# Shaping a minibinder against a DUF1330 protein

The target is a DUF1330 domain-containing protein from Gammaproteobacteria. Its binding site brings together mostly nonpolar side chains from its strands and a mix of polar and nonpolar groups from neighboring helices and loops.

Target sequence: MIVISNFEVTKGYEVWKKAFESNEAMRQKNNVKVIAYGHEKGNESNVYTVVEMNSIEDKKLKEPNMIESRENAGVNHASLKITSLSE

The starting design is a helical minibinder of 91 residues: SMSIEELNKMFFKEDLRILQKGLKEMIDSASVEEIKSYIYDQKAHLIIQFGDLPDSMYDILEKLQEEGITQEQMKEITKELLEVIKKELAQ

Structure prediction before any mutation:
Amino acid sequence: MIVISNFEVTKGYEVWKKAFESNEAMRQKNNVKVIAYGHEKGNESNVYTVVEMNSIEDKKLKEPNMIESRENAGVNHASLKITSLSE
Amino acid sequence: SMSIEELNKMFFKEDLRILQKGLKEMIDSASVEEIKSYIYDQKAHLIIQFGDLPDSMYDILEKLQEEGITQEQMKEITKELLEVIKKELAQ
């Protein structure tokens, strides 16, 4: 399953990137394959990751009512958005 | 300068504080489905960023796989998760 994550980083992109890259061995051990990552062009605080990962998310992430209330609330939910692609 | 271990601990705690805050806001007001969806999104984020979770968190998250979780059962699972988060933040 392909999972796209989007979130804001607050300590600078390069600091986040260093930490993110340091966890590659642990990700591989748990079958999380990084396809791509970076920040929005012109906005170094707005990060995207694209990974391929397994199993427990497949059935749950496709349920229709998951997204709306967190983003619409706009309060103390992380800037995090998770999008799973079919196939 | 911070070591990689210190950076990862800092980022992990930051993400746990975000999760903690969201769960506290949702525990008494959100549906089972909303809380479950939020927890799974945050689980995915943590695994993607850090590659793994503490065993104590996995143990609690496994309870979400049960069918027919009631609102009261979800409240108890959320309380257990909040306690584990509290312990992780205290380290």

Every structure and every effect on binding described here comes from computation, not experiment.

At the start, the binder's first helix lies against the target's helix around Val15 to Asn23, while its second helix reaches the target's strands. A substitution is carried forward only when its design becomes the best so far.

## 1. Q42E

Gln42, on the binder's second helix, grazes the target's Leu80. What happens when it becomes glutamate?

The design is predicted to bind more weakly. Glu42 keeps the faint contact, but the binder shifts on the target. A charge may be poorly suited to this nonpolar neighbor.

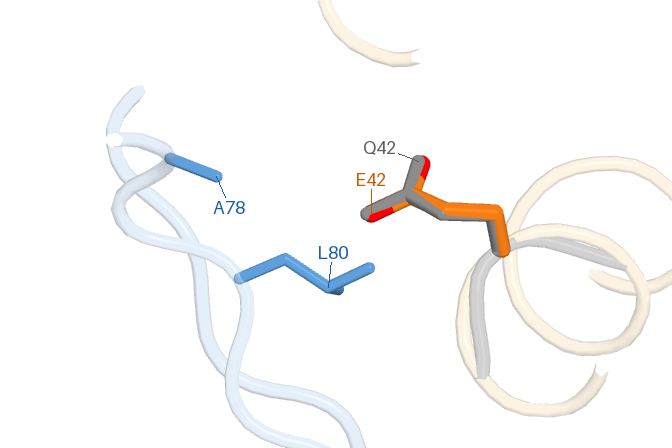
Q42E beside the target's Ala78 and Leu80, with the old side chain gray, the new one orange and target residues blue. Only one of the repeated predictions is pictured each time, with dashes for its possible hydrogen bonds; the description keeps to bonds found in a majority of the models.

## 2. F11L/I47F

On the binder's first helix, Phe11 rests against the target's Lys11, Val15, Trp16 and Ala19. On the second, Ile47 brushes the target's Arg27, Val32 and Met53. Does shrinking one and enlarging the other help?

The pair is predicted to be harmful. Leu11 only skims its predecessor's partners, while Phe47 settles against the target's Asn30, Val32 and Met53. The binder's Ile48 also loses the target's Val3. Either substitution could be responsible.

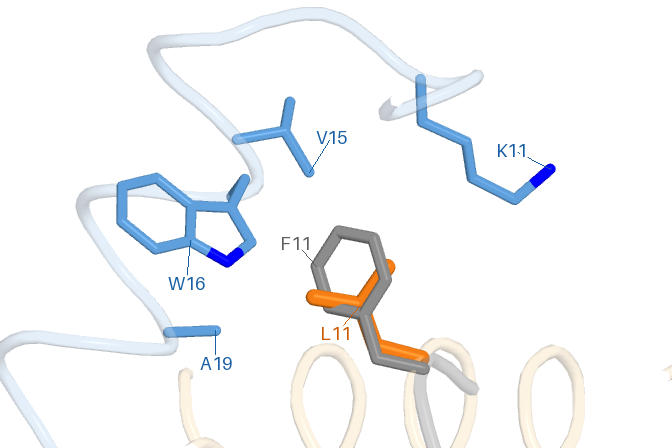
F11L with the target's Lys11, Val15, Trp16 and Ala19.

## 3. E25Q

Glu25, on the binder's first helix, lightly touches the target's Val75 and His77. Does its charge matter?

Predicted binding is about the same. Gln25 still grazes Val75, suggesting that the charge contributes little at this edge of the interface.

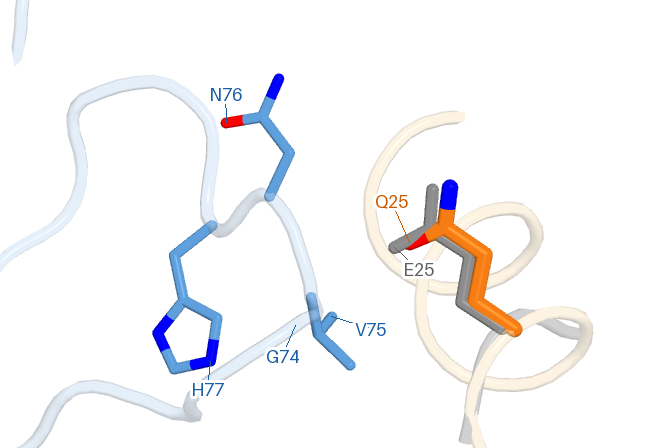
E25Q with the target's Gly74, Val75, Asn76 and His77.

## 4. K9E/I47F

The binder's Lys9, on the first helix, has no stable target partner, and its Ile47 skims the target's Arg27, Val32 and Met53. What does a charge reversal do alongside an added ring?

The result is a large predicted loss. Glu9 finds no partner, Phe47 meets the target's Asn30, Val32 and Met53, and the binder moves. These contacts do not explain the size of the loss.

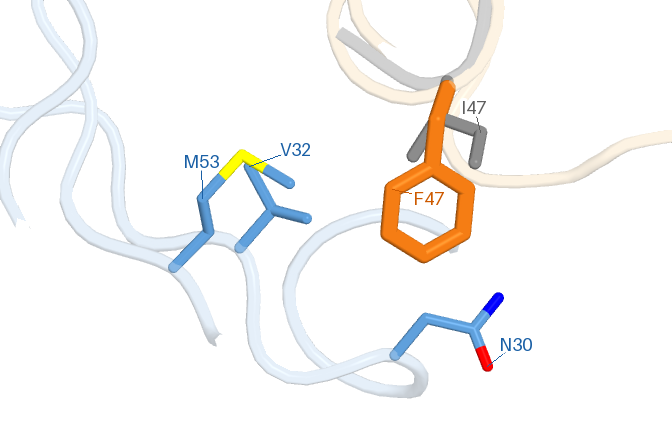
I47F with the target's Asn30, Val32 and Met53.

## 5. I48W

Ile48, on the binder's second helix, nestles among the target's Val3, Val51 and Met53, and its backbone hydrogen-bonds to the target's Arg27. Would tryptophan fill this space better?

It is expected to reduce affinity greatly. The binder can no longer be placed reliably, so its new contacts are unknown. The double ring is probably too bulky for the pocket.

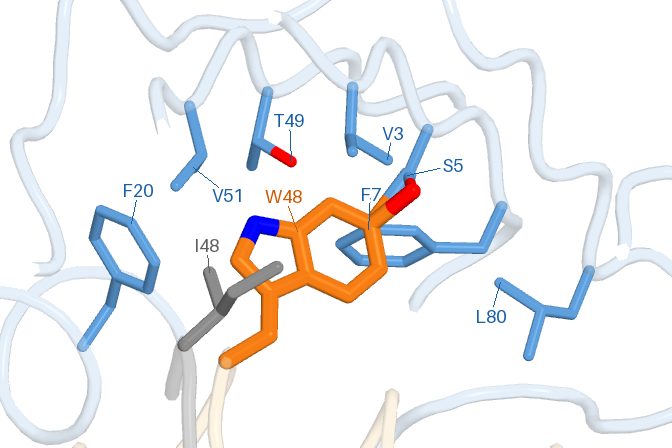
I48W with target residues including Val3, Phe7, Phe20 and Val51.

## 6. N8F/E14F

On the binder's first helix, Asn8 hydrogen-bonds to the target's Ser22 and Asn23, and Glu14 just reaches the target's Thr10. Can phenylalanines replace both?

This design is predicted to bind far more weakly, and its position on the target is uncertain. A phenyl ring cannot supply Asn8's hydrogen bonds, a plausible cause, though the two substitutions cannot be separated.

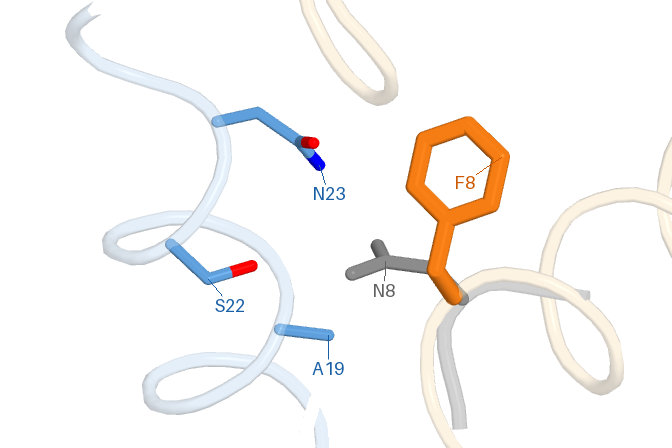
N8F, overlaid on the earlier design's pose, with the target's Ala19, Ser22 and Asn23.

## 7. I48Y/F50N

The binder's Ile48 sits against the target's Val3, Val51 and Met53, while Phe50, on the same helix, brushes the target's Asn23 and Met26. What if the first gains a ring and the second loses one?

The pair is predicted to be very harmful, leaving no dependable model of the complex. Crowding at position 48 would fit the tryptophan result, but F50N may contribute.

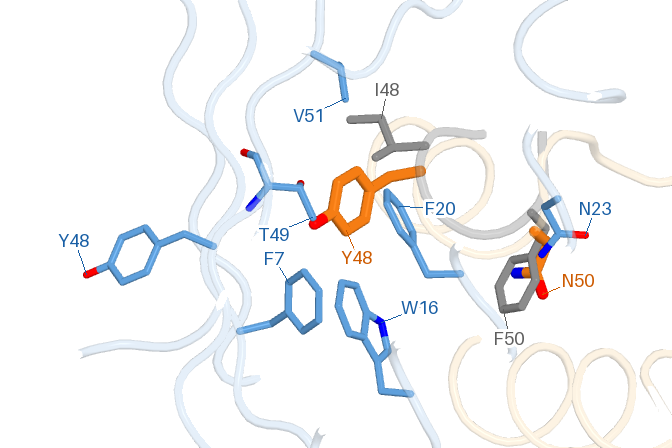
I48Y/F50N, overlaid on the earlier design's pose, with target residues including Phe7, Phe20, Asn23 and Val51.

## 8. G22A/E33K

Neither Gly22 on the binder's first helix nor Glu33 on its second contacts the target consistently. Do an added methyl group and a reversed charge register?

They bring a predicted loss. Ala22 now grazes the target's Val75, which the binder's Met26 also leans on, and Lys33 has no partner. The contacts offer no clear explanation.

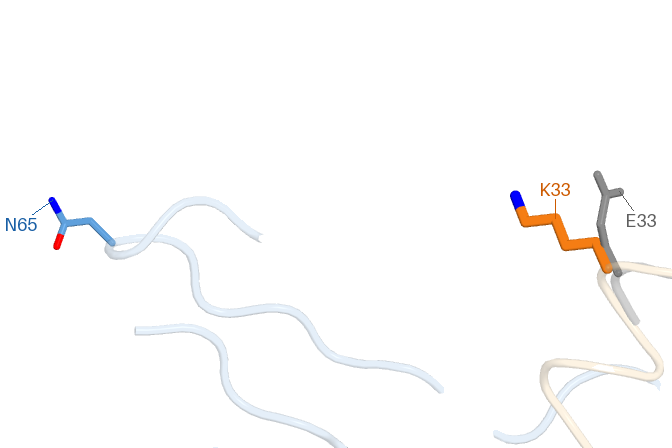
E33K with the target's Asn65.

## 9. K21E

Lys21, on the binder's first helix, makes no lasting target contact. What follows from reversing its charge?

The substitution is predicted to be harmless, with no gain either. Glu21 also stays free of the target, which probably explains the indifference.

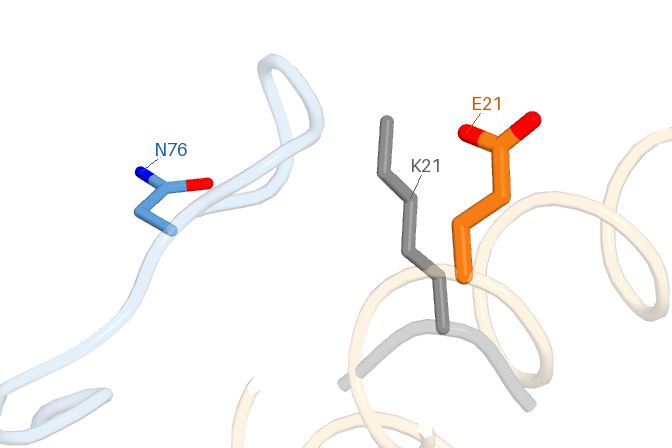
K21E with the target's Asn76.

## 10. I48D

The binder's Ile48 lies among the target's Val3, Val51 and Met53. Could a smaller, charged side chain serve there?

A large loss is predicted. The binder shifts, and Asp48 hydrogen-bonds to the target's Ser5 and Thr49, keeping only Val51 of the three nonpolar partners. The new bonds probably cannot repay the lost packing and the cost of taking a charge out of water.

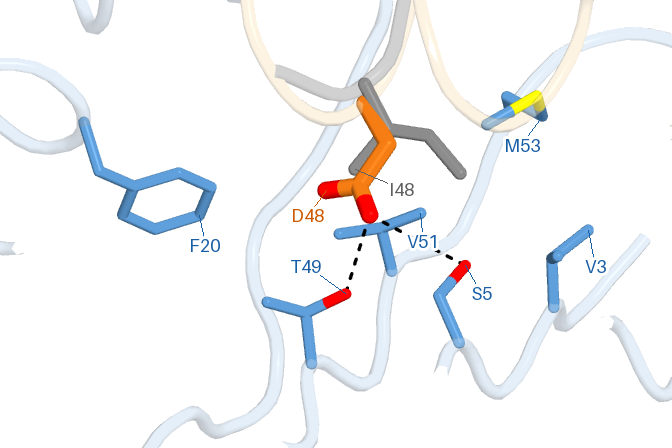
I48D with target residues including Ser5, Thr49 and Val51.

## 11. F11L/Q42F

The binder's Phe11 presses against the target's Lys11, Val15, Trp16 and Ala19, and its Gln42 skims the target's Leu80. What comes of removing one ring and adding another?

The design is predicted to bind more tightly and becomes the best design so far. Leu11 makes only light contacts, while Phe42 lies firmly against Leu80. That nonpolar pairing is a plausible source of the gain, although neither substitution is tested alone. Both are carried forward.

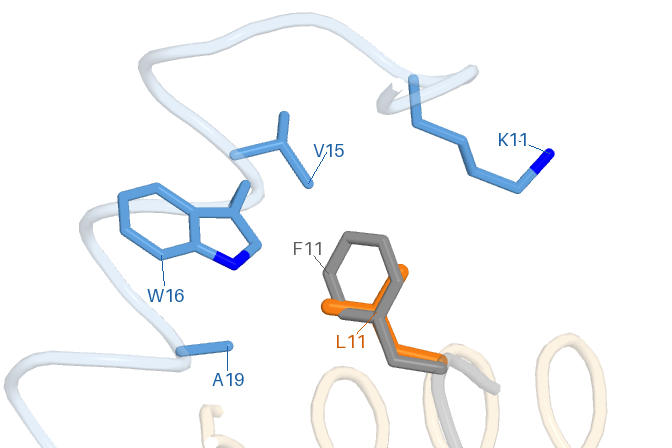
F11L with the target's Lys11, Val15, Trp16 and Ala19.

## 12. I48F

The binder's Ile48 still rests on the target's Val3, Val51 and Met53. Does a purely nonpolar ring suit them?

It is expected to reduce affinity sharply. Phe48 keeps those partners and adds the target's Val32, but the binder moves: its Tyr40 and Ala44 both lose the target's Ile56. Accommodating the ring seems to cost packing elsewhere.

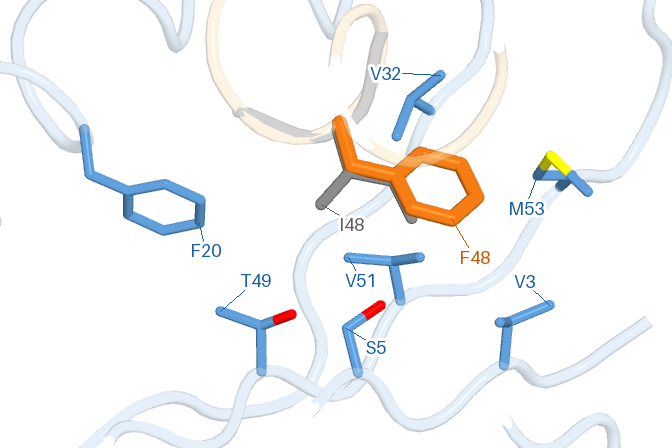
I48F with target residues including Val3, Val32, Val51 and Met53.

## 13. I47F

The binder's Ile47 makes glancing contact with the target's Arg27, Val32 and Met53. How does phenylalanine fare as the only change?

It is predicted to be harmful. Phe47 engages the target's Asn30, Val32 and Met53, but the binder's Tyr40 loses the target's Ile56 and Glu57. Such losses along the helix may outweigh the local gain.

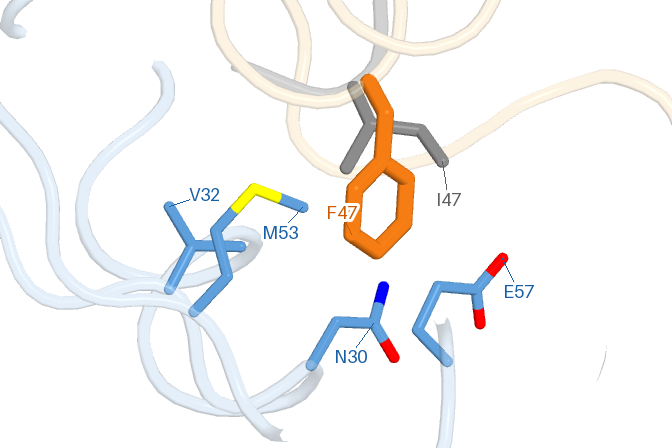
I47F with the target's Asn30, Val32, Met53 and Glu57.

## 14. E88L

Glu88, on the binder's fourth helix, has no regular target partner. Does leucine make a difference?

Predicted affinity is essentially unchanged. Leu88 finds no partner either, so its nonpolar surface presumably goes unused.

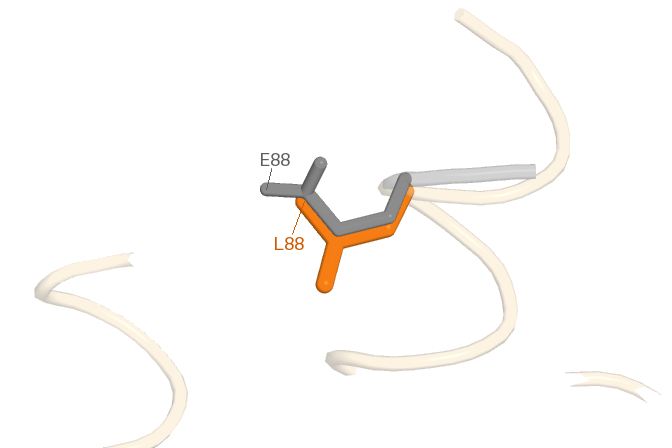
E88L, with no target residue close enough to draw.

## 15. K43F

In the best design so far, Lys43 on the second helix only brushes the target's Ile56. What does phenylalanine do in its place?

It is expected to enhance affinity, and K43F is carried forward. Phe43 touches Ile56 just as lightly, while the binder shifts and its Ile18 loses the target's Ala78. An uncharged ring may be a better neighbor for isoleucine, but the contacts alone do not explain the gain.

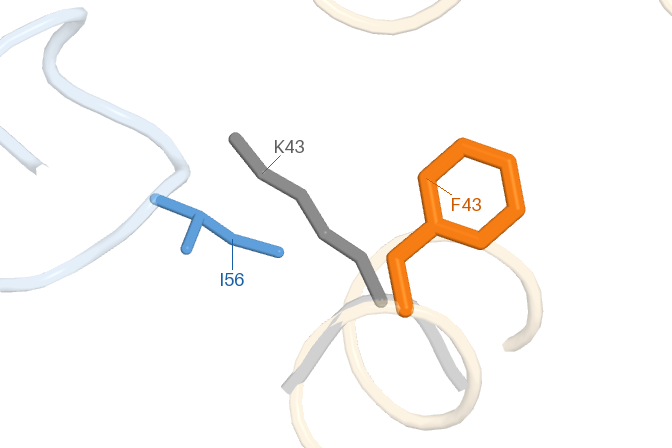
K43F with the target's Ile56.

## 16. E25R

The binder's Glu25 now has no persistent target contact. Can a long, positive arginine find one?

Binding is predicted to stay about level. The binder shifts, yet Arg25 remains unpaired. Together with E25Q, this suggests that charge matters little here.

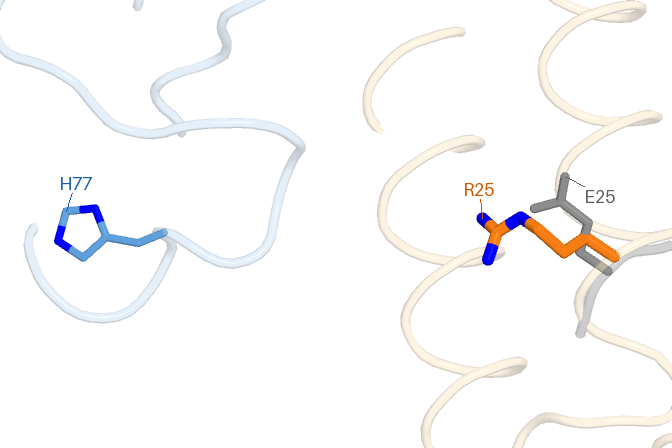
E25R with the target's His77.

## 17. K9E

The binder's Lys9 still lacks a target partner. What does reversing its charge do without a second substitution?

It is predicted to make little difference, and Glu9 stays out of contact. This hints that K9E alone does not account for design 4, although the binder has changed since then.

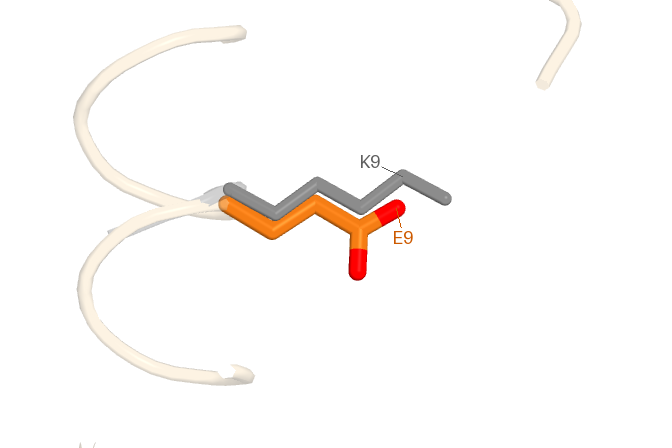
K9E, with no target residue close enough to draw.

## 18. I47F

With Phe43 in the binder, its Ile47 grazes the target's Arg27, Val32, Met53 and Ile56. How does phenylalanine fare in this setting?

It is predicted to be helpful and is carried forward. The binder shifts, and Phe47 reaches the target's Leu61 and Lys62 as well as Asn30, Val32 and Met53. Phe43, one helical turn away, now sits snugly on Ile56. Only K43F separates this design from design 13, so the benefit depends on it, perhaps because the two rings favor a position where both can pack.

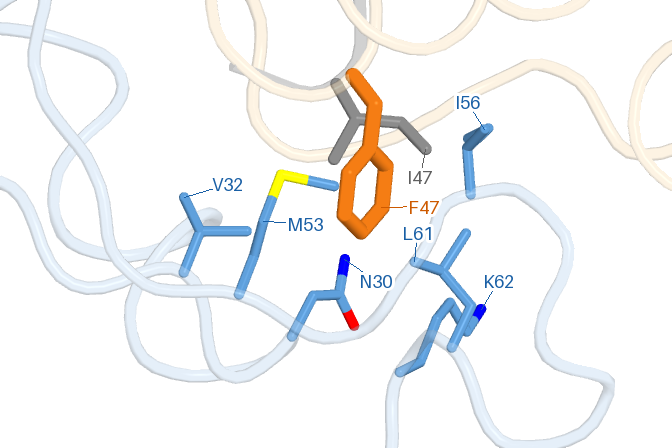
I47F with the target's Asn30, Val32, Met53, Ile56, Leu61 and Lys62.

## 19. A44P/I48T

On the binder's second helix, Ala44 rests on the target's Ile56, and Ile48 on the target's Val3, Val51 and Met53. Can proline and threonine take over?

The design is predicted to bind more weakly. Both positions keep their partners, with Pro44 adding the target's Met1 and Met53 and Thr48 adding its Val32. However, the binder's Glu14 loses its bonds to the target's Thr10 and Lys11. Proline may strain the helix, and threonine's hydroxyl may suit the pocket poorly, but their effects cannot be told apart.

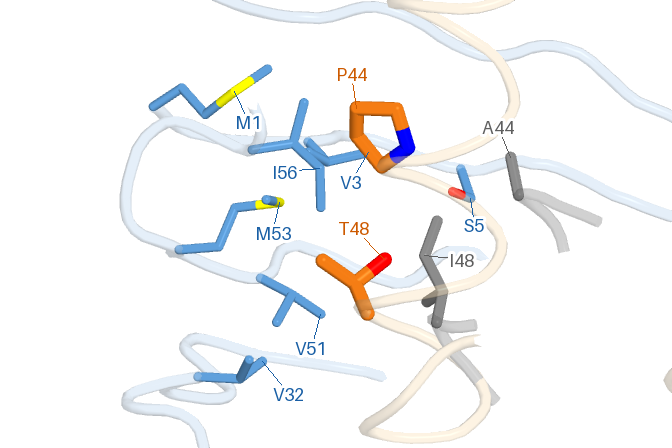
A44P/I48T with target residues including Met1, Val3, Val51, Met53 and Ile56.

## The final design and what the target favors

The best overall is design 18, which carries F11L/Q42F/K43F/I47F and is predicted to bind far more tightly than the start, with a confidently modelled interface.

Final sequence: SMSIEELNKMLFKEDLRILQKGLKEMIDSASVEEIKSYIYDFFAHLFIQFGDLPDSMYDILEKLQEEGITQEQMKEITKELLEVIKKELAQ

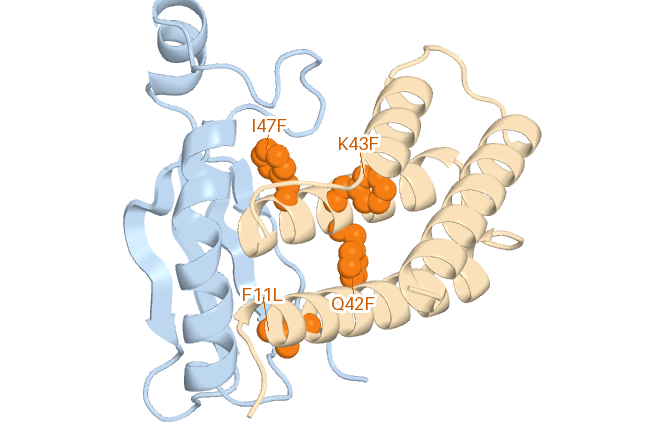
The final complex, with the target pale blue, the binder pale orange and side chains that differ from the start as orange spheres.

The predictions favor a nonpolar face on the binder's second helix, anchored by a medium-sized, branched Ile48 against the target's Val3, Val51 and Met53. They favor phenylalanine at binder position 43, joining Tyr40 and Ala44 around the target's Ile56, and at position 47 once Phe43 is present. Phe42 is favored together with Leu11, though neither is a firm contact in the final complex.

Polar contacts surround this core and appear worth keeping. The binder's Asn8 hydrogen-bonds to the target's Ser22 and Asn23, and its Glu14 pairs with the target's Thr10 and Lys11. Its Gln49, never varied, hydrogen-bonds to the target's Trp16 and, like its His45, lies against the target's Phe7.

The predictions argue against rings or a negative charge at binder position 48, glutamate at 42, replacing Asn8 and Glu14 together with rings, and the pairs A44P/I48T and G22A/E33K. The single substitutions tried at binder positions 9, 21, 25 and 88, which have little or no target contact, offer no predicted gain.